# Mutating a minibinder against an N-acetyltransferase domain

The target is an N-acetyltransferase domain-containing protein from Sphingobacteriaceae. Its binding site combines aromatic, aliphatic and acidic side chains on helices with neighbouring loops and strands.

Target sequence: MIKYRPATAADFELTLQLKAHSIKPYISEIWGWDDAVQLEYHKHDFVAEHMQIILDRHDQEIGLIDKVETRKLIFIKSILIDHSVQRSGIGTKVMNDIIQHALLADKPIELQVFKINIIAKKFYQKLGFIIKGHTALHYQMIYKNGEIV

Starting minibinder, 83 residues: SEAERILAEKFNPEELGYLAVFARRSKAGDPKAALQLVNFVVIHGLVKPPKKKLTPEEAYEEYKRLVREDPKLKAILEAAARQ

This is the structural model for those sequences.
Amino acid sequence: MIKYRPATAADFELTLQLKAHSIKPYISEIWGWDDAVQLEYHKHDFVAEHMQIILDRHDQEIGLIDKVETRKLIFIKSILIDHSVQRSGIGTKVMNDIIQHALLADKPIELQVFKINIIAKKFYQKLGFIIKGHTALHYQMIYKNGEIV
Amino acid sequence: SEAERILAEKFNPEELGYLAVFARRSKAGDPKAALQLVNFVVIHGLVKPPKKKLTPEEAYEEYKRLVREDPKLKAILEAAARQ
Repeated sequence: MIKYRPATAADFELTLQLKAHSIKPYISEIWGWDDAVQLEYHKHDFVAEHMQIILDRHDQEIGLIDKVETRKLIFIKSILIDHSVQRSGIGTKVMNDIIQHALLADKPIELQVFKINIIAKKFYQKLGFIIKGHTALHYQMIYKNGEIV
Repeated sequence: SEAERILAEKFNPEELGYLAVFARRSKAGDPKAALQLVNFVVIHGLVKPPKKKLTPEEAYEEYKRLVREDPKLKAILEAAARQ
């Protein structure tokens, strides 16, 4: 049903728009939204080699994965699904694909979620992520392969 | 430096990336970025909340006052801008 393709430099504008649409409600509430600031942030945050584009069966770009895998862990910077398809189980499918890879590679998965994003926090908890810490704005969450920390 | 140590202890990389943008644009005179900067540093407990909600222009004046009157915050913002 869904497919993945590697991102390239040509995806700069696509990924800017996907990230902006997803995070704008939270950023607006926390410190305020400004398109120029978001563009400047994206210029430094965008690393195509860390990103995959999520495609539907018609090859429409419906989301992105932005993650870094090291020898010791997988860090998810962003998983974003276009609003028009969010209630279709795509987020769960994407996360299960990442979890399956992590289990085979024997690596934990780490991510963070805005504290005000209650829906995302509950989503990750249902997948087996637990809270390992927090900052002023984010919960820091981890998924481990059944190990007790 | 002490400022760099505080940045690393207090902020995750995403937060530091935004603070860097806010700091650079505020130094360049952008009132909207100054408002974001003031909100950001208030949220993280680096300054006390203002008594009223600020316009961008009022936030730019507050930013200038903070940089002038709080050397520790000035050092933090300068270190962030180099990120």

Binder helix 2 lies against target W31, V37, E40 and Y41, and its beginning reaches target Q112 and H138. Binder helix 3 meets target I30, W31 and L137. Every structure and outcome here is computed, and none is measured. Each variant is made from the best design so far, called the parent.

## Y18R+R24Y

Y18R+R24Y, compared with the parent, is predicted to reduce affinity sharply. Arginine at binder position 18 keeps the tyrosine's hydrogen bond to target Q38, but puts a charge among nonpolar side chains, which is probably costly. Binder R24 and R25 both formed salt bridges with target E40, and both bridges disappear.

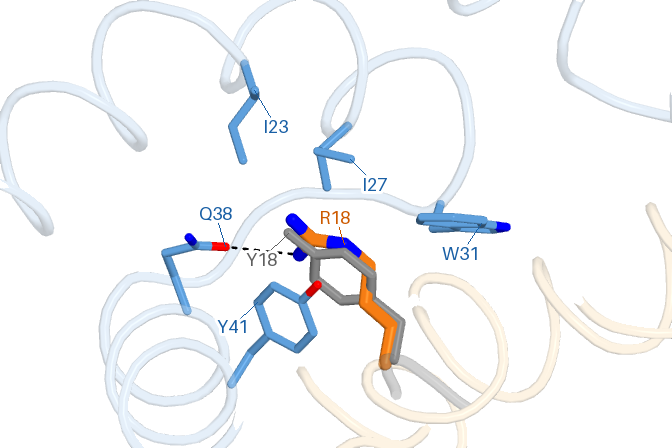
Y18R, with the old side chain in gray, the new one in orange, and target I27, W31, Q38 and Y41 in blue. The close-ups each come from a single predicted structure, whose polar contacts are dashed; the text follows the consensus of the predictions, so the two can differ.

## R24K+Q36R+N39Q+F40W

For this variant, the modelled strength of binding shrinks greatly. Binder K24 trades the salt bridge with target E40 for a hydrogen bond to target H44. Binder Q39 loses its bond to the backbone of target W31, while binder R36 bonds there instead of to target G32. No single mutation can be blamed.

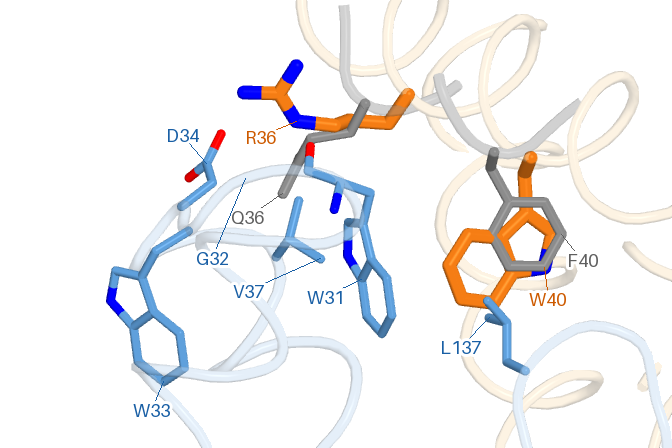
Q36R+F40W beside target W31, G32 and L137.

## Y18T+F22R

With Y18T+F22R, the binder likely ranks far below the parent. It cannot be placed reliably on the target, so its contacts are unknown. Both replaced rings lay against target W31, suggesting that too much nonpolar surface is removed.

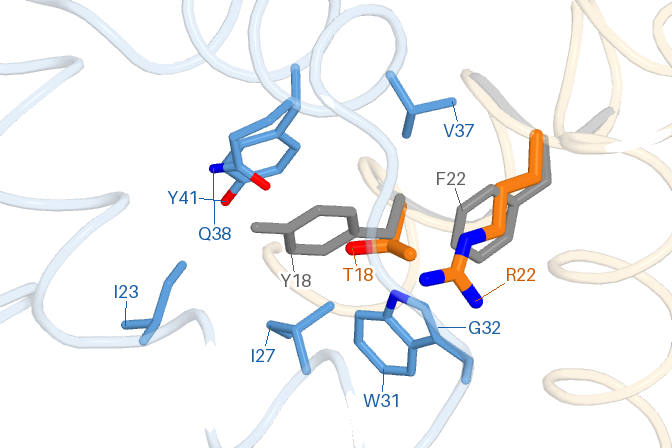
Y18T+F22R laid onto the parent's pose, near target W31, V37 and Y41.

## R25F+Q36V

The expected effect of R25F+Q36V on affinity is strongly detrimental. Both new side chains keep their neighbours, but phenylalanine cannot form the salt bridge with target E40, and valine cannot donate the hydrogen bond to target G32. Binder E14 and E15 also lose one hydrogen bond each.

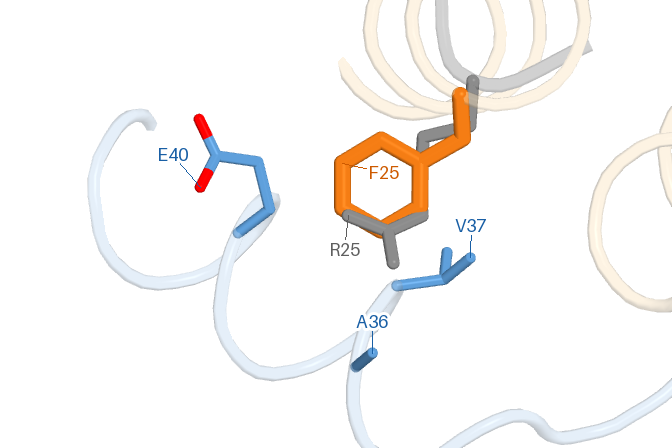
R25F beside target A36, V37 and E40.

## N12S+Y18F+F22L+I43H

These mutations are predicted to reduce affinity severely, and no dependable binding pose emerges. In the parent, binder N12 hydrogen-bonds to target Q112 and H138, and binder Y18 to target Q38. Shortening the first and removing the second's hydroxyl may forfeit those bonds.

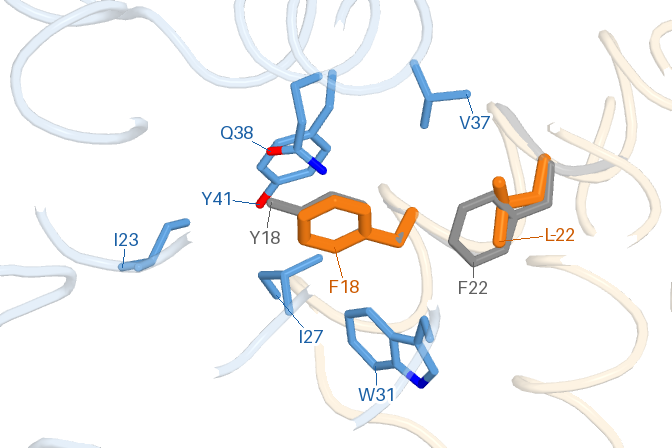
Y18F+F22L near target W31, V37, Q38 and Y41.

## G17K+Y18R+A20K+R24Q

Here the computed strength of binding falls steeply. Binder K17 gains a salt bridge with target D45 but sits near the like charge of target K77. Binder R18 again occupies largely nonpolar surroundings, Q24 gives up the bridge to target E40, and binder K20 hardly reaches the target.

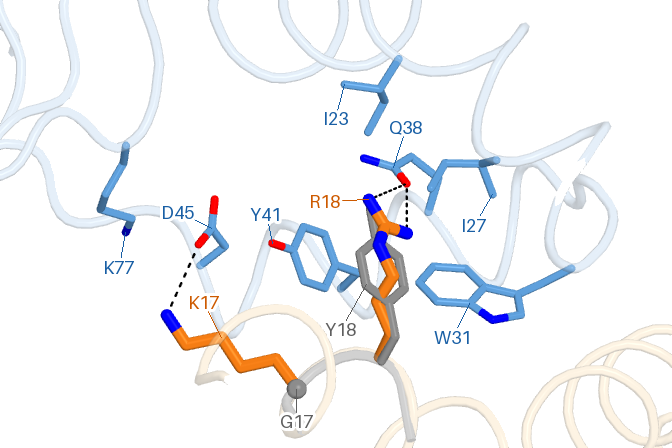
Y18R+G17K among target W31, Y41, D45 and K77.

## E14M+V21A

With E14M+V21A, the binder likely ranks above the parent, and both mutations are carried forward. Binder position 14 exchanges hydrogen bonds to target Q112 and H138 for packing against target F114. A flexible, nonpolar methionine plausibly suits that ring better than a carboxylate does. The smaller binder A21 loses contact with target V37, and its separate contribution is unknown.

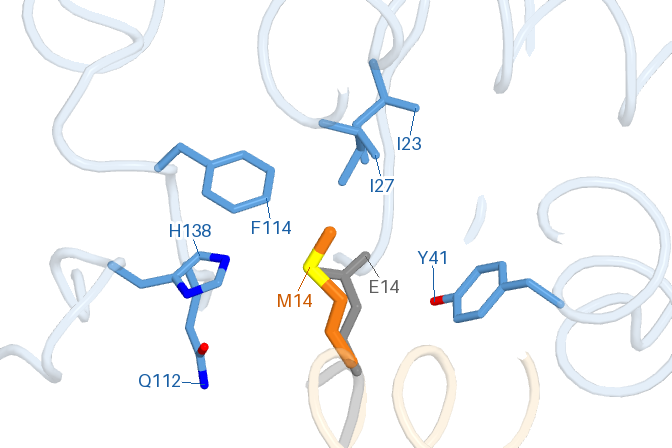
E14M beside target Q112, F114 and H138.

## N12M+M14L+A33E+N39S

The predicted effect on affinity is highly detrimental, and the binder's placement becomes uncertain. Methionine cannot reproduce the hydrogen bonds of binder N12, and serine may be too short to reach the backbone of target W31. Binder E33 could also repel target D34.

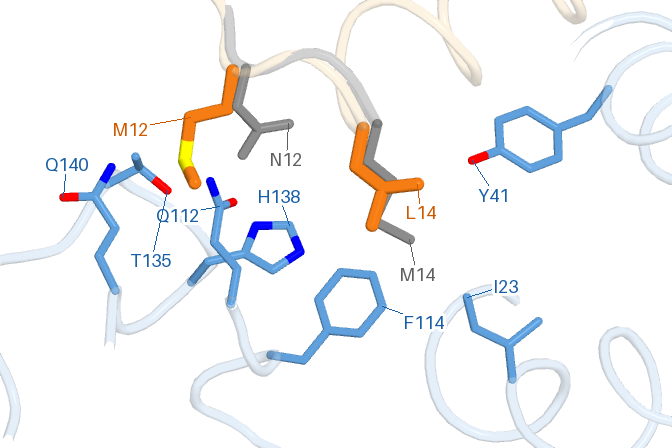
M14L+N12M laid onto the parent's pose, near target Q112, F114 and H138.

## D30F+L35F+N39Y+F40W

Compared with the parent, this aromatic set is predicted to weaken binding greatly. Binder F30 and F35 find no lasting contact, so they may simply expose nonpolar surface. Binder Y39 bonds to the backbone of target I30 instead of W31, and binder W40 adds contact with target L137. The extra bulk may fit poorly around target W31.

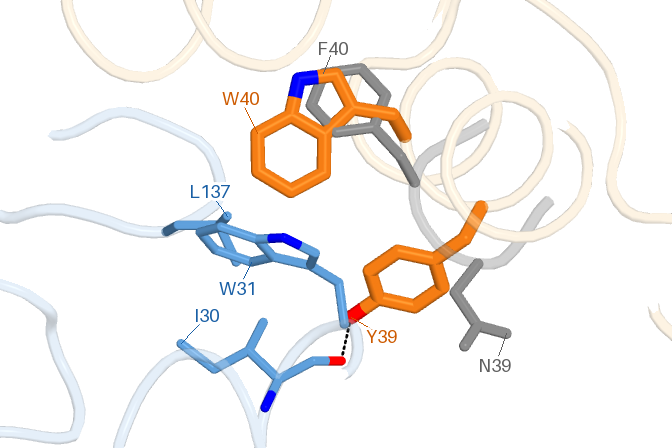
N39Y+F40W beside target I30, W31 and L137.

## F22M+F40P

For F22M+F40P, modelled binding strength drops sharply. Both positions keep their target partners, so their contacts do not explain the result. Proline lacks the backbone NH needed for helical hydrogen bonding, making distortion of binder helix 3 a reasonable suspicion.

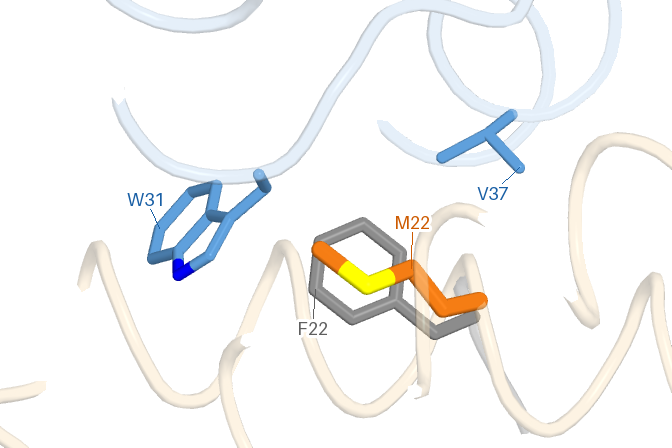
F22M beside target W31 and V37.

## D30N+L35G+F40I+I43A

This variant likely ranks alongside the parent, which is retained. D30N removes a negative charge near target D34, binder I40 still rests on target W31, and binder A43 touches target L137 instead of I30. Either these positions tolerate such changes, or gains and losses cancel.

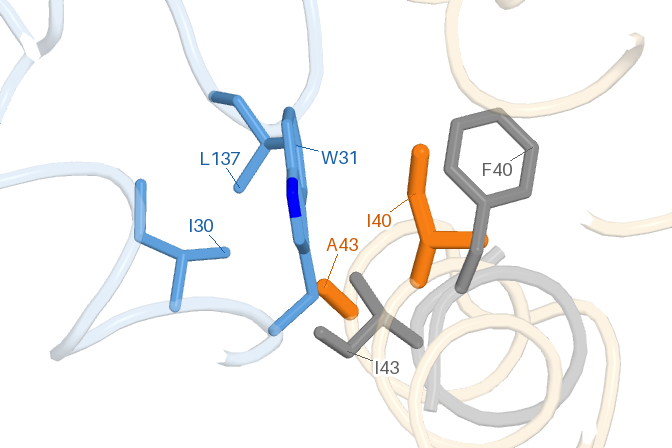
I43A+F40I beside target I30, W31 and L137.

## Q36L+H44F

The expected effect of Q36L+H44F on affinity is beneficial, and this variant becomes the parent. Binder L36 loses the hydrogen bond to target G32 but still covers target W31, G32, W33 and V37. Binder F44 settles against target L137, which the histidine only grazed. Nonpolar side chains appear to suit these patches, although either mutation could supply the gain.

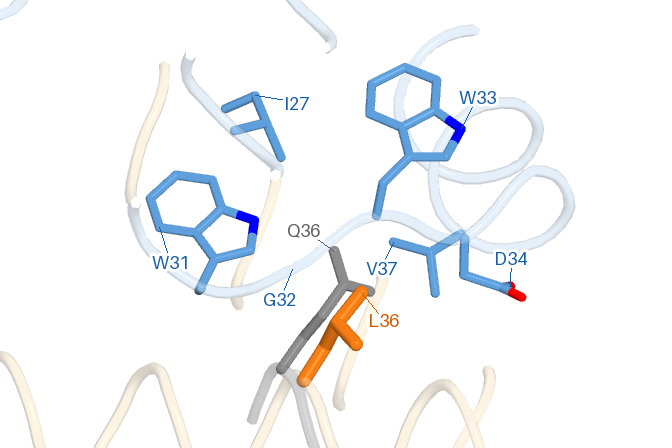
Q36L among target W31, G32, W33 and V37.

## M14S+G17P+A21E+K32N

These mutations are predicted to lower affinity greatly. Binder S14 loses the packing against target F114. Binder E21 brings a like charge close to target E40, whose salt bridge with binder R24 disappears. Binder P17 touches target Y41 but may strain its own helix.

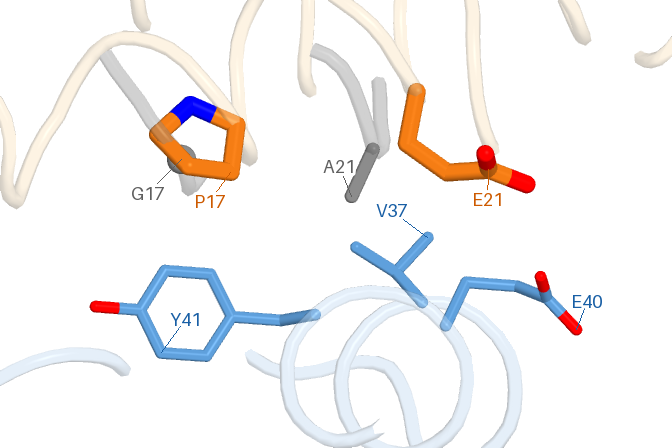
A21E+G17P beside target V37, E40 and Y41.

## A21V+F40L

For A21V+F40L, the computed strength of binding persists, and the parent stays. Valine regains contact with target V37, while leucine maintains contact with target W31. Together with the earlier isoleucine, this suggests that binder position 40 does not need an aromatic ring.

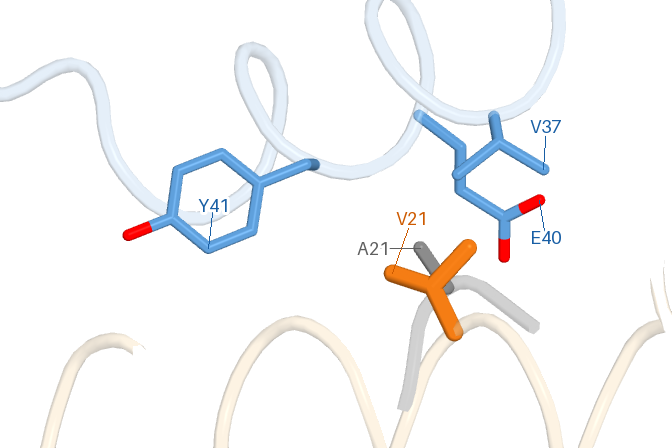
A21V beside target V37, E40 and Y41.

## Y18F+A21F+F22Y+L36E

With these mutations, the binder likely ranks far below the parent. There is no trustworthy pose to interpret. Possible causes include losing the hydroxyl that bonds to target Q38, crowding at binder position 21, and placing a charge against target W31.

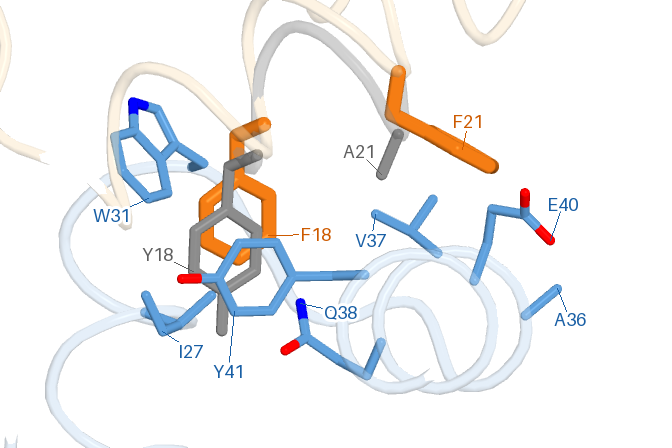
Y18F+A21F near target W31, Q38, E40 and Y41.

## P13G+A21V+F22M+K32P

The predicted effect on affinity is beneficial, and all four mutations are kept. Binder V21 adds contact with target V37, while binder M22 releases it and stays on target W31. Binder G13 makes no stable contact, P32 only brushes target D34, and binder E15 regains a hydrogen bond to target T135. The valine contact and that bond also appeared in the neutral A21V+F40L variant, so the contacts leave the improvement unexplained.

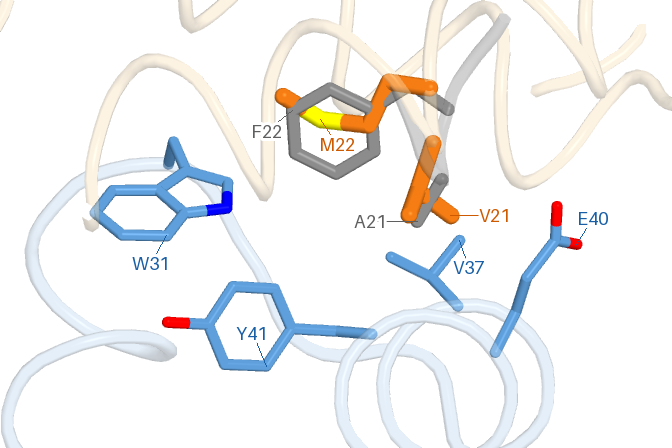
A21V+F22M beside target W31, V37, E40 and Y41.

## What this target wants from a binder

The best design carries P13G+E14M+F22M+K32P+Q36L+H44F, with position 21 back at its original valine. It is predicted to bind far better than the starting design, through a confidently modelled interface.

Final sequence: SEAERILAEKFNGMELGYLAVMARRSKAGDPPAALLLVNFVVIFGLVKPPKKKLTPEEAYEEYKRLVREDPKLKAILEAAARQ

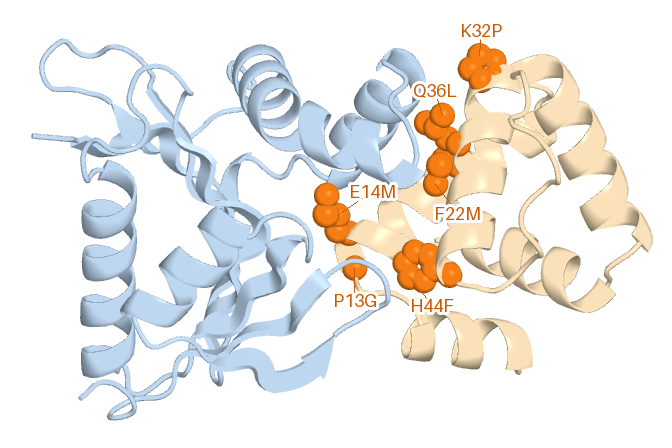
The final complex, with the target in pale blue, the binder in pale orange, and side chains that differ from the start as orange spheres.

Because mutations always came in groups, preferences at single positions are inferences. The predictions favor surrounding target W31 with largely nonpolar side chains: binder Y18, M22, L36, I43, and phenylalanine, leucine or isoleucine at position 40. They also favor binder M14 against target F114, binder F44 against target L137, and a small nonpolar residue at binder position 21.

The favored designs keep a set of polar anchors around this packing. Binder N12 and E15 engage the target's Q112, T135 and H138 patch, binder Y18 bonds to target Q38, binder N39 bonds to the backbone of target W31, and binder R24 and R25 pair with target E40.

Every variant that replaces binder N12, Y18, R24, R25 or N39 is predicted to fare much worse. The predictions also argue against glutamate at binder positions 21 and 36, and against tryptophan or proline at position 40.